# A nanobody against an HxlR family regulator

The target is an HxlR family transcriptional regulator from Mucilaginibacter. The nanobody sits on a mostly helical patch of its surface, bordered by a loop and a strand.

Target sequence: MGMINVNGKVQEATCLQERAAMLDTFEALAGKWKLPILRYLSNRPDEQNTFKKIQRELGAISAKVLTQELKDLETNKLITRTVLPTKPVMVAYRVTQHGLTVIPLTDQIVQWGLNHRTELR

Starting nanobody: QVQLVESGGSLVQPGGSLRLSCAASGRTSSIIEVGWFRQAPGKEREFVAAIYWAAPIANYADSAKGRFTLSRDNTKNTVYLQMNSLKPDDTAVYYCAARRRPSGSIRGQEGLYWGQGTQVTVSS

Structure prediction before any mutation:
Amino acid sequence: MGMINVNGKVQEATCLQERAAMLDTFEALAGKWKLPILRYLSNRPDEQNTFKKIQRELGAISAKVLTQELKDLETNKLITRTVLPTKPVMVAYRVTQHGLTVIPLTDQIVQWGLNHRTELR
Amino acid sequence: QVQLVESGGSLVQPGGSLRLSCAASGRTSSIIEVGWFRQAPGKEREFVAAIYWAAPIANYADSAKGRFTLSRDNTKNTVYLQMNSLKPDDTAVYYCAARRRPSGSIRGQEGLYWGQGTQVTVSS
Repeated sequence: MGMINVNGKVQEATCLQERAAMLDTFEALAGKWKLPILRYLSNRPDEQNTFKKIQRELGAISAKVLTQELKDLETNKLITRTVLPTKPVMVAYRVTQHGLTVIPLTDQIVQWGLNHRTELR
Repeated sequence: QVQLVESGGSLVQPGGSLRLSCAASGRTSSIIEVGWFRQAPGKEREFVAAIYWAAPIANYADSAKGRFTLSRDNTKNTVYLQMNSLKPDDTAVYYCAARRRPSGSIRGQEGLYWGQGTQVTVSS
């Protein structure tokens, strides 16, 4: 049972509230690559994480898909996009503080995936 | 670069209480999780508790559950470990450690930035 804060009062969420919250989560985080991108960037907080660097190091992601995933993450305030003062002009991406709130969820998802992999053997 | 400074360790009687502080400085905005560990003489360093920096999610070792409580004050970049009902077995040097990357591991003690420790002694 999830807990919800209503005007400073913590109370149990109703079933409808829980479903709505899950749908909101999927709206922000669904897709194969959003969580891997967040973990990639969070592992490299002191680096200049350009589009090409991210694409190369993630491997199997197309430029079209990466473009869309980065736009979605930025729209949901999970990453920031910064134009670098370079020639030629380059863009770097960084996880926001709000984006870092997703890392605990990703820790659980990784653990579940590792356990699931073992179960399917 | 992150620096951690522990404070608050002292001598207390069995059944007493103590609050430890772990103050972080440097590149604190990338901290993911802060953990507390302890090392008694002749023993290996062991996990006590950890809390996520950006979310109030905490995990405790079995020996700490019910007696110790983690909290944080992000305006002071500080994590607190409130220790109640202290026992002689809690005597140790207490260390805080920060996980700055998902690839690091609190429980595995990998990829962490460590403080210098603070001594807690529980004796009558």

Residues are numbered sequentially along each chain, without an antibody numbering scheme. All structures and outcomes here are computed rather than measured, so real binding may differ.

The target offers nonpolar surface at Pro45, Leu100, Ile103 and Pro104, alongside polar and charged residues such as Arg39, Asn43, Asp46, Gln97 and Asp107. All three of the nanobody's binding loops, CDR1, CDR2 and CDR3, touch this site. Every mutation is in the nanobody, and each step starts from the running best.

## CDR3 arginines and the CDR2 loop

Step 1 changes arginine 100 to valine and arginine 101 to leucine, and the variant ranks worse than the starting design. In CDR3, Arg100 forms a salt bridge with target Asp46, while Arg101 lies against target Asn43 and hydrogen bonds to its backbone. The variant has no reliably predicted position on the target. Hydrocarbon side chains can make neither polar interaction, which may explain the decline, though the two mutations cannot be judged separately.

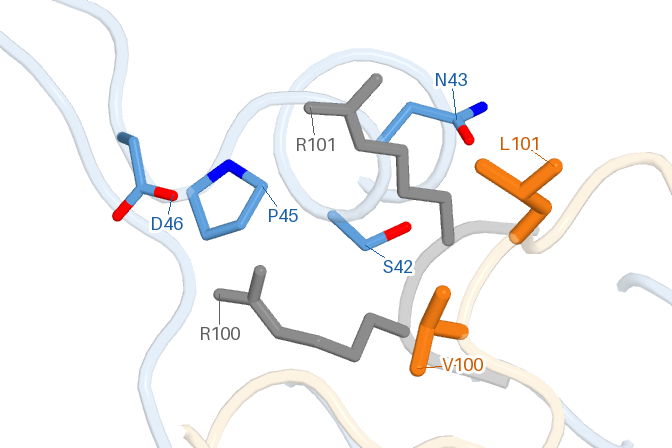
Arginine 100 to valine and arginine 101 to leucine, with old side chains in gray, new ones in orange, and target Ser42, Asn43, Pro45 and Asp46 in blue. The close-ups each come from a single predicted structure, whose polar contacts are dashed; the text follows the consensus of the predictions, so the two can differ.

Step 2, tyrosine 52 to tryptophan, gives a poorer predicted binder. Tyr52 in CDR2 rests on target Pro104 and hydrogen bonds to target Asp107. Tryptophan is also aromatic, but it is bulkier and holds its hydrogen bond donor elsewhere, so it may not satisfy both partners. The modelled complex is too uncertain to confirm this.

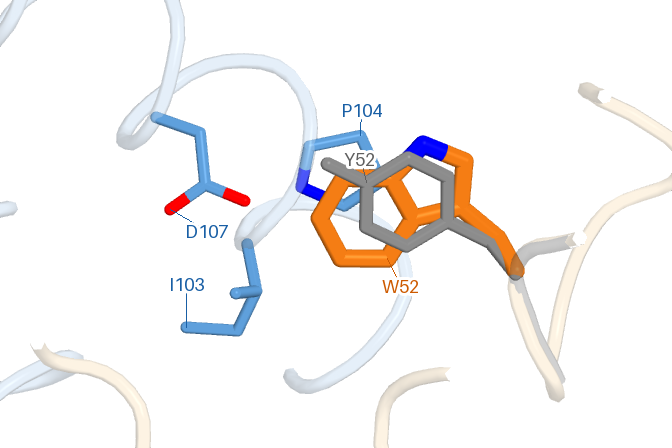
Tyrosine 52 to tryptophan, overlaid on the earlier pose beside target Ile103, Pro104 and Asp107.

Step 3 takes alanine 54 to leucine and alanine 55 to valine, and the result is predicted to bind more tightly. In CDR2, Ala54 touches target Leu100 and Thr101; leucine keeps both and reaches Gln97 too. Ala55 has no consistent contact, whereas valine settles against target Thr101 and Pro104.

Fuller coverage of this helix probably outweighs the packing lost elsewhere, between binder Arg27 and target Asp46 and between binder Ile57 and target Pro104. Both mutations enter the running best.

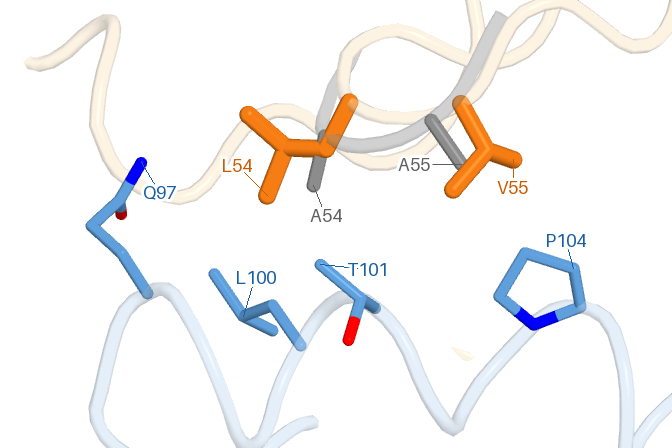
Alanine 54 to leucine and alanine 55 to valine, with target Gln97, Leu100, Thr101 and Pro104.

## CDR2 and CDR3 along the target helices

Step 4 pairs leucine 54 to aspartate with proline 102 to threonine, and ranks far worse. In the running best, Leu54 covers the area around target Leu100, and Pro102 in CDR3 nestles among target Arg39, Ser42, Asn43 and Ile103. The variant cannot be placed with confidence. Aspartate would bring a charge against nonpolar surface, and threonine would remove the ring that stiffens the loop; either could be responsible.

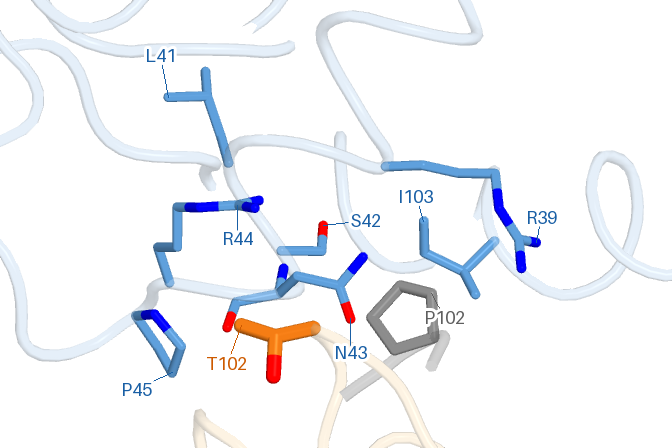
Proline 102 to threonine, overlaid on the earlier pose near target Arg39, Ser42, Asn43 and Ile103.

Step 5, serine 103 to threonine, leaves the ranking essentially unchanged. Ser103 in CDR3 hydrogen bonds to target Asn43 through both backbone and side chain. Threonine preserves those bonds and adds packing against the same residue, with no evident benefit. The running best keeps serine.

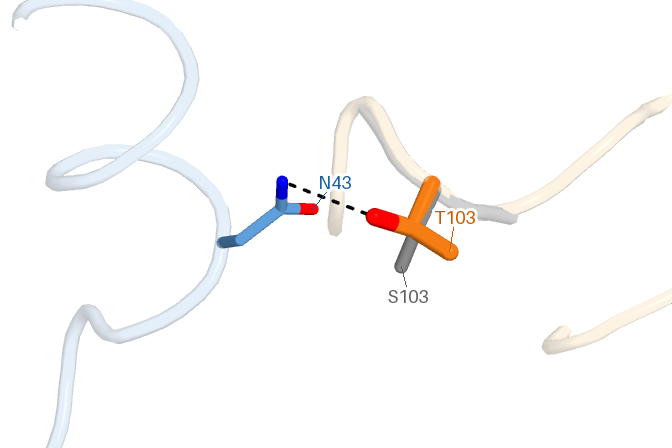
Serine 103 to threonine beside target Asn43.

In step 6, proline 102 to histidine makes a much poorer predicted binder. The compact proline fits where target Arg39, Ser42 and Asn43 meet Ile103, and with histidine no dependable complex emerges. This single mutation shows that the position is sensitive, probably because a larger ring crowds the space or the loop needs proline's constrained backbone.

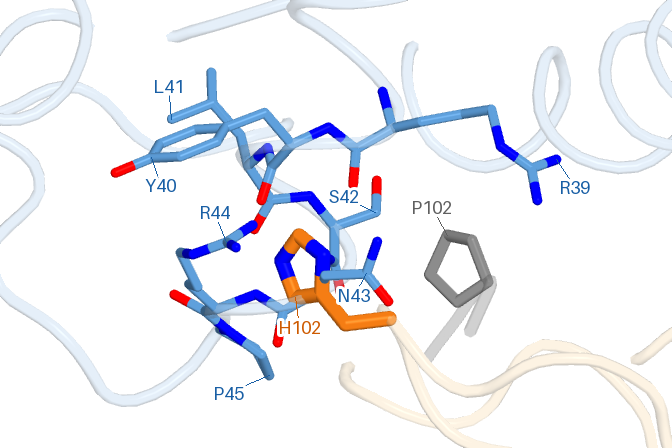
Proline 102 to histidine, overlaid on the earlier pose along target Arg39 through Pro45.

Step 7 changes valine 55 to leucine and serine 103 to phenylalanine; the variant is predicted to bind far more weakly. Val55 normally meets target Thr101 and Pro104, and Ser103 bonds to target Asn43, but the new contacts are uncertain. Phenylalanine replaces a small hydroxyl with a large ring, and leucine moves the branch point away from the backbone. Either could spoil the fit.

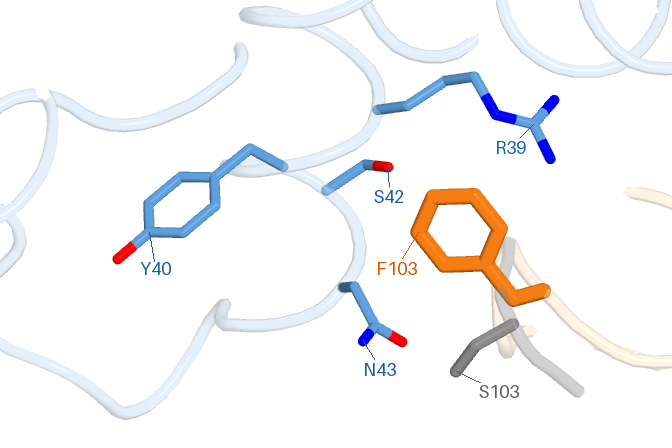
Serine 103 to phenylalanine near target Arg39, Tyr40, Ser42 and Asn43.

## Around target Pro104 and Asp107

With tyrosine 52 to histidine, step 8 ranks far worse. Histidine offers a ring and can donate a hydrogen bond, but it is shorter than tyrosine. It may be unable to lie on target Pro104 while reaching Asp107, although the prediction gives no trustworthy arrangement to inspect.

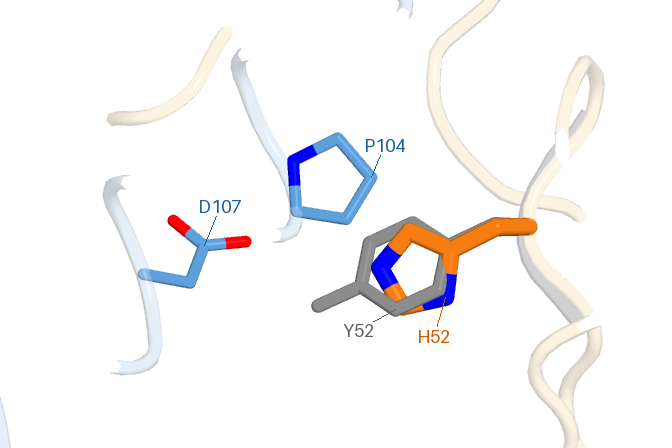
Tyrosine 52 to histidine beside target Pro104 and Asp107.

Step 9, tyrosine 52 to methionine, also yields a much poorer predicted binder, again without a well-defined complex. Methionine could in principle cover target Pro104, but it lacks both the flat ring and the hydroxyl that bonds to Asp107. Hydrophobic character alone appears insufficient here.

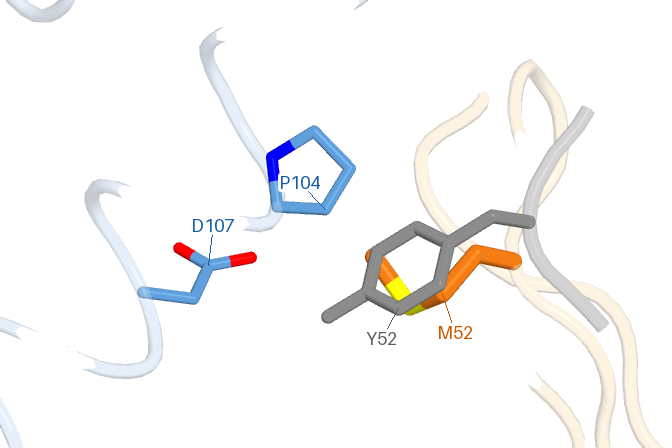
Tyrosine 52 to methionine beside target Pro104 and Asp107.

Step 10 combines arginine 99 to tyrosine with proline 102 to threonine, and predicted binding is far weaker. Arg99 in CDR3 forms a salt bridge with target Asp107 while sitting near the like charge of target Arg39. Tyrosine would remove the repulsion and the salt bridge together. The variant's placement is unreliable, and because the sensitive Pro102 changes too, the cost of losing Arg99 remains unknown.

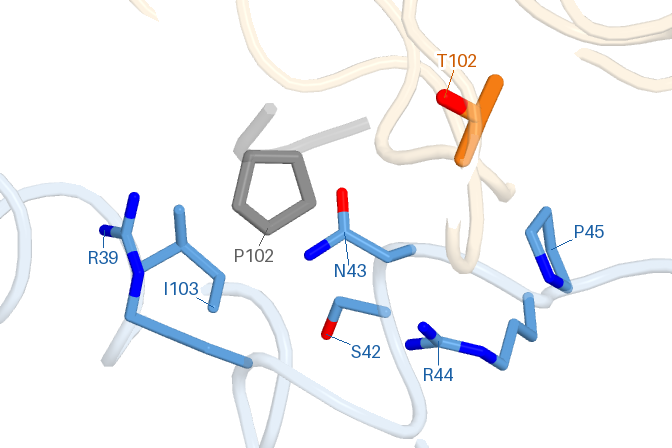
Proline 102 to threonine, overlaid on the earlier pose among target Arg39, Ser42, Asn43, Pro45 and Ile103.

## CDR1 and the neighbouring loop contacts

Step 11 changes serine 30 to histidine and produces a better predicted binder. Ser30 in CDR1 touches only target Pro45. The larger histidine keeps that contact and extends to target Leu100, so the gain plausibly comes from spanning the loop and the helix. The salt bridge from binder Arg100 to target Asp46 disappears, suggesting that it is dispensable in this setting. His30 joins Leu54 and Val55 in the running best.

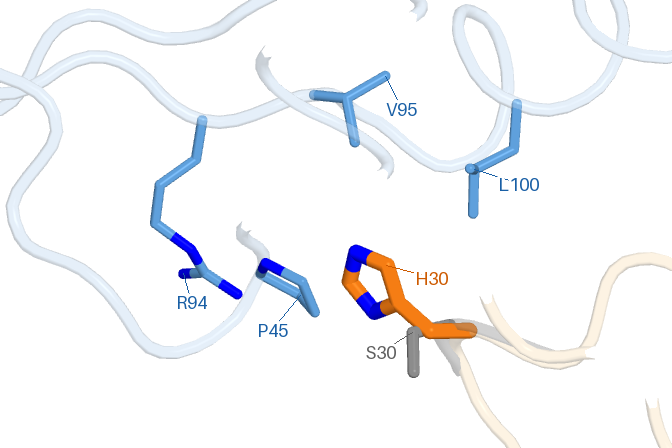
Serine 30 to histidine with target Pro45, Arg94, Val95 and Leu100.

Step 12, valine 55 to leucine with serine 103 to alanine, ranks far worse. Leu55 still touches target Pro104 but loses Thr101. Ala103 retains the backbone hydrogen bond to target Asn43 but has no hydroxyl for the side-chain bond. Each mutation removes an interaction, and neither is tested alone, so the decline cannot be assigned to one.

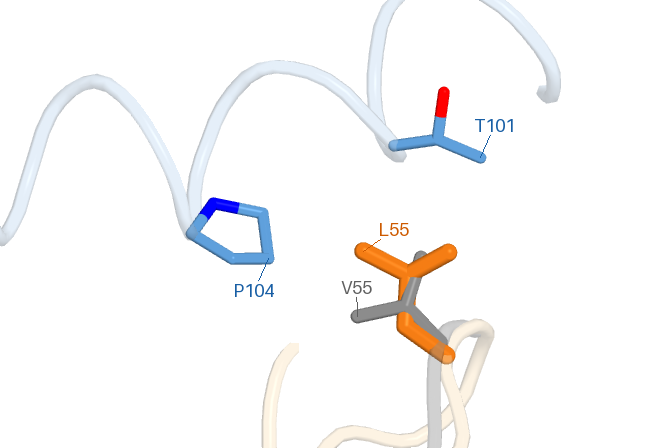
Valine 55 to leucine beside target Thr101 and Pro104.

Step 13 returns leucine 54 to alanine, and the variant is predicted to bind more weakly. In this comparison both side chains touch target Leu100 and Thr101, and binder Arg100 even regains its salt bridge with target Asp46. The contacts therefore do not explain the result. Leucine may simply bury more surface against the same partners, and it stays in the running best.

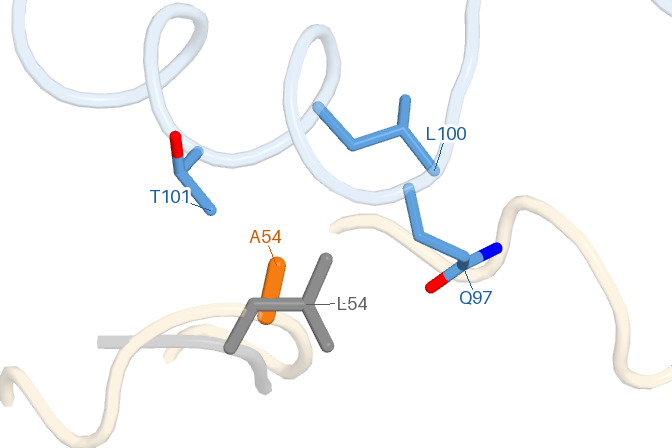
Leucine 54 to alanine with target Gln97, Leu100 and Thr101.

In step 14, tyrosine 52 to aspartate gives a far poorer predicted binder. No convincing complex is modelled. Aspartate would take the ring away from target Pro104 and put a negative charge near target Asp107, likely replacing a hydrogen bond with repulsion.

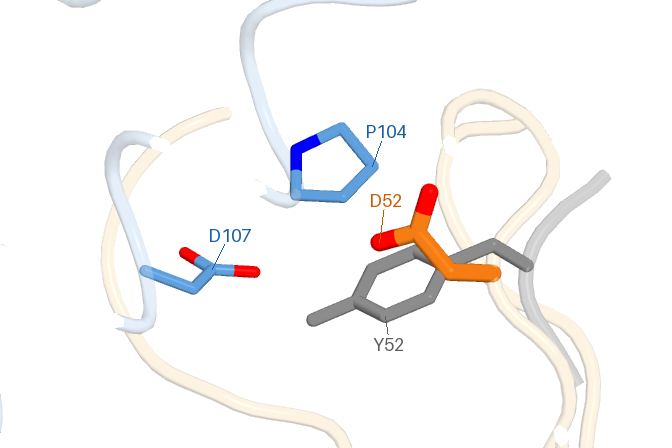
Tyrosine 52 to aspartate, overlaid on the earlier pose beside target Pro104 and Asp107.

Step 15, serine 29 to aspartate, ranks better. Ser29 in CDR1 hydrogen bonds to target Gln97 through its backbone. Aspartate keeps that bond and adds a salt bridge with target Arg94. Next door, binder His30 now leans on target Ser42 and hydrogen bonds to its backbone. The charge pair and the closer seating of CDR1 may both contribute, and Asp29 is kept.

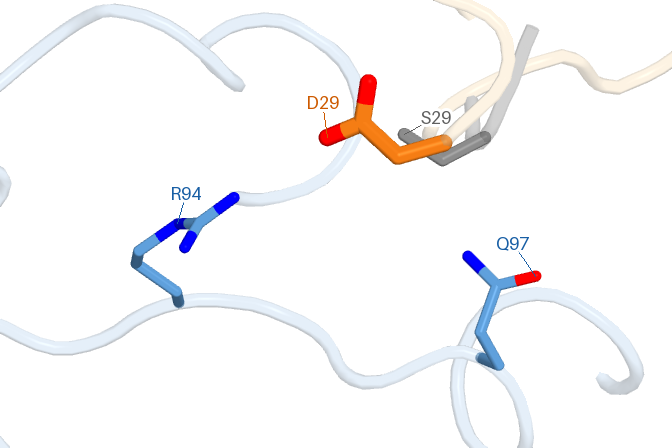
Serine 29 to aspartate beside target Arg94 and Gln97.

## The interface as a whole

The best design overall carries serine 29 to aspartate, serine 30 to histidine, alanine 54 to leucine and alanine 55 to valine. It ranks far better than the starting nanobody, and its interface is predicted with confidence.

Final nanobody: QVQLVESGGSLVQPGGSLRLSCAASGRTDHIIEVGWFRQAPGKEREFVAAIYWLVPIANYADSAKGRFTLSRDNTKNTVYLQMNSLKPDDTAVYYCAARRRPSGSIRGQEGLYWGQGTQVTVSS

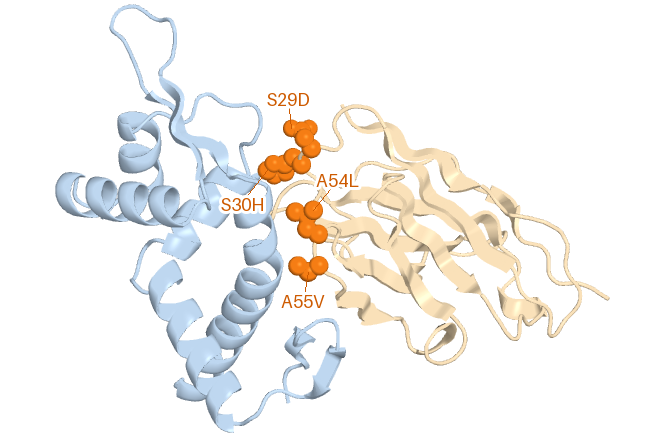
The final complex, with the target in pale blue, the nanobody in pale orange, and side chains that differ from the start as orange spheres.

The predictions favor a binder that keeps Tyr52 across target Pro104 and Asp107, and Pro102 tucked against target Arg39, Ser42, Asn43 and Ile103. At binder position 103, a small hydroxyl side chain, serine or threonine, suits target Asn43. Binder Arg27 and Arg99 supply salt bridges to target Asp46 and Asp107, respectively, though their individual value is untested.

Around these contacts, the predictions favor leucine at binder position 54 and valine at 55 along the target helix from Gln97 to Pro104. In CDR1 they favor histidine at 30, spanning target Ser42, Pro45 and Leu100, and aspartate at 29, facing target Arg94.

They disfavor replacing binder Tyr52 with tryptophan, histidine, methionine or aspartate, exchanging Pro102 for histidine, and shrinking Leu54 to alanine. On the evidence of paired mutations only, they also argue against stripping the CDR3 arginines, removing the hydroxyl at 103, or placing aspartate at 54, leucine at 55 or threonine at 102.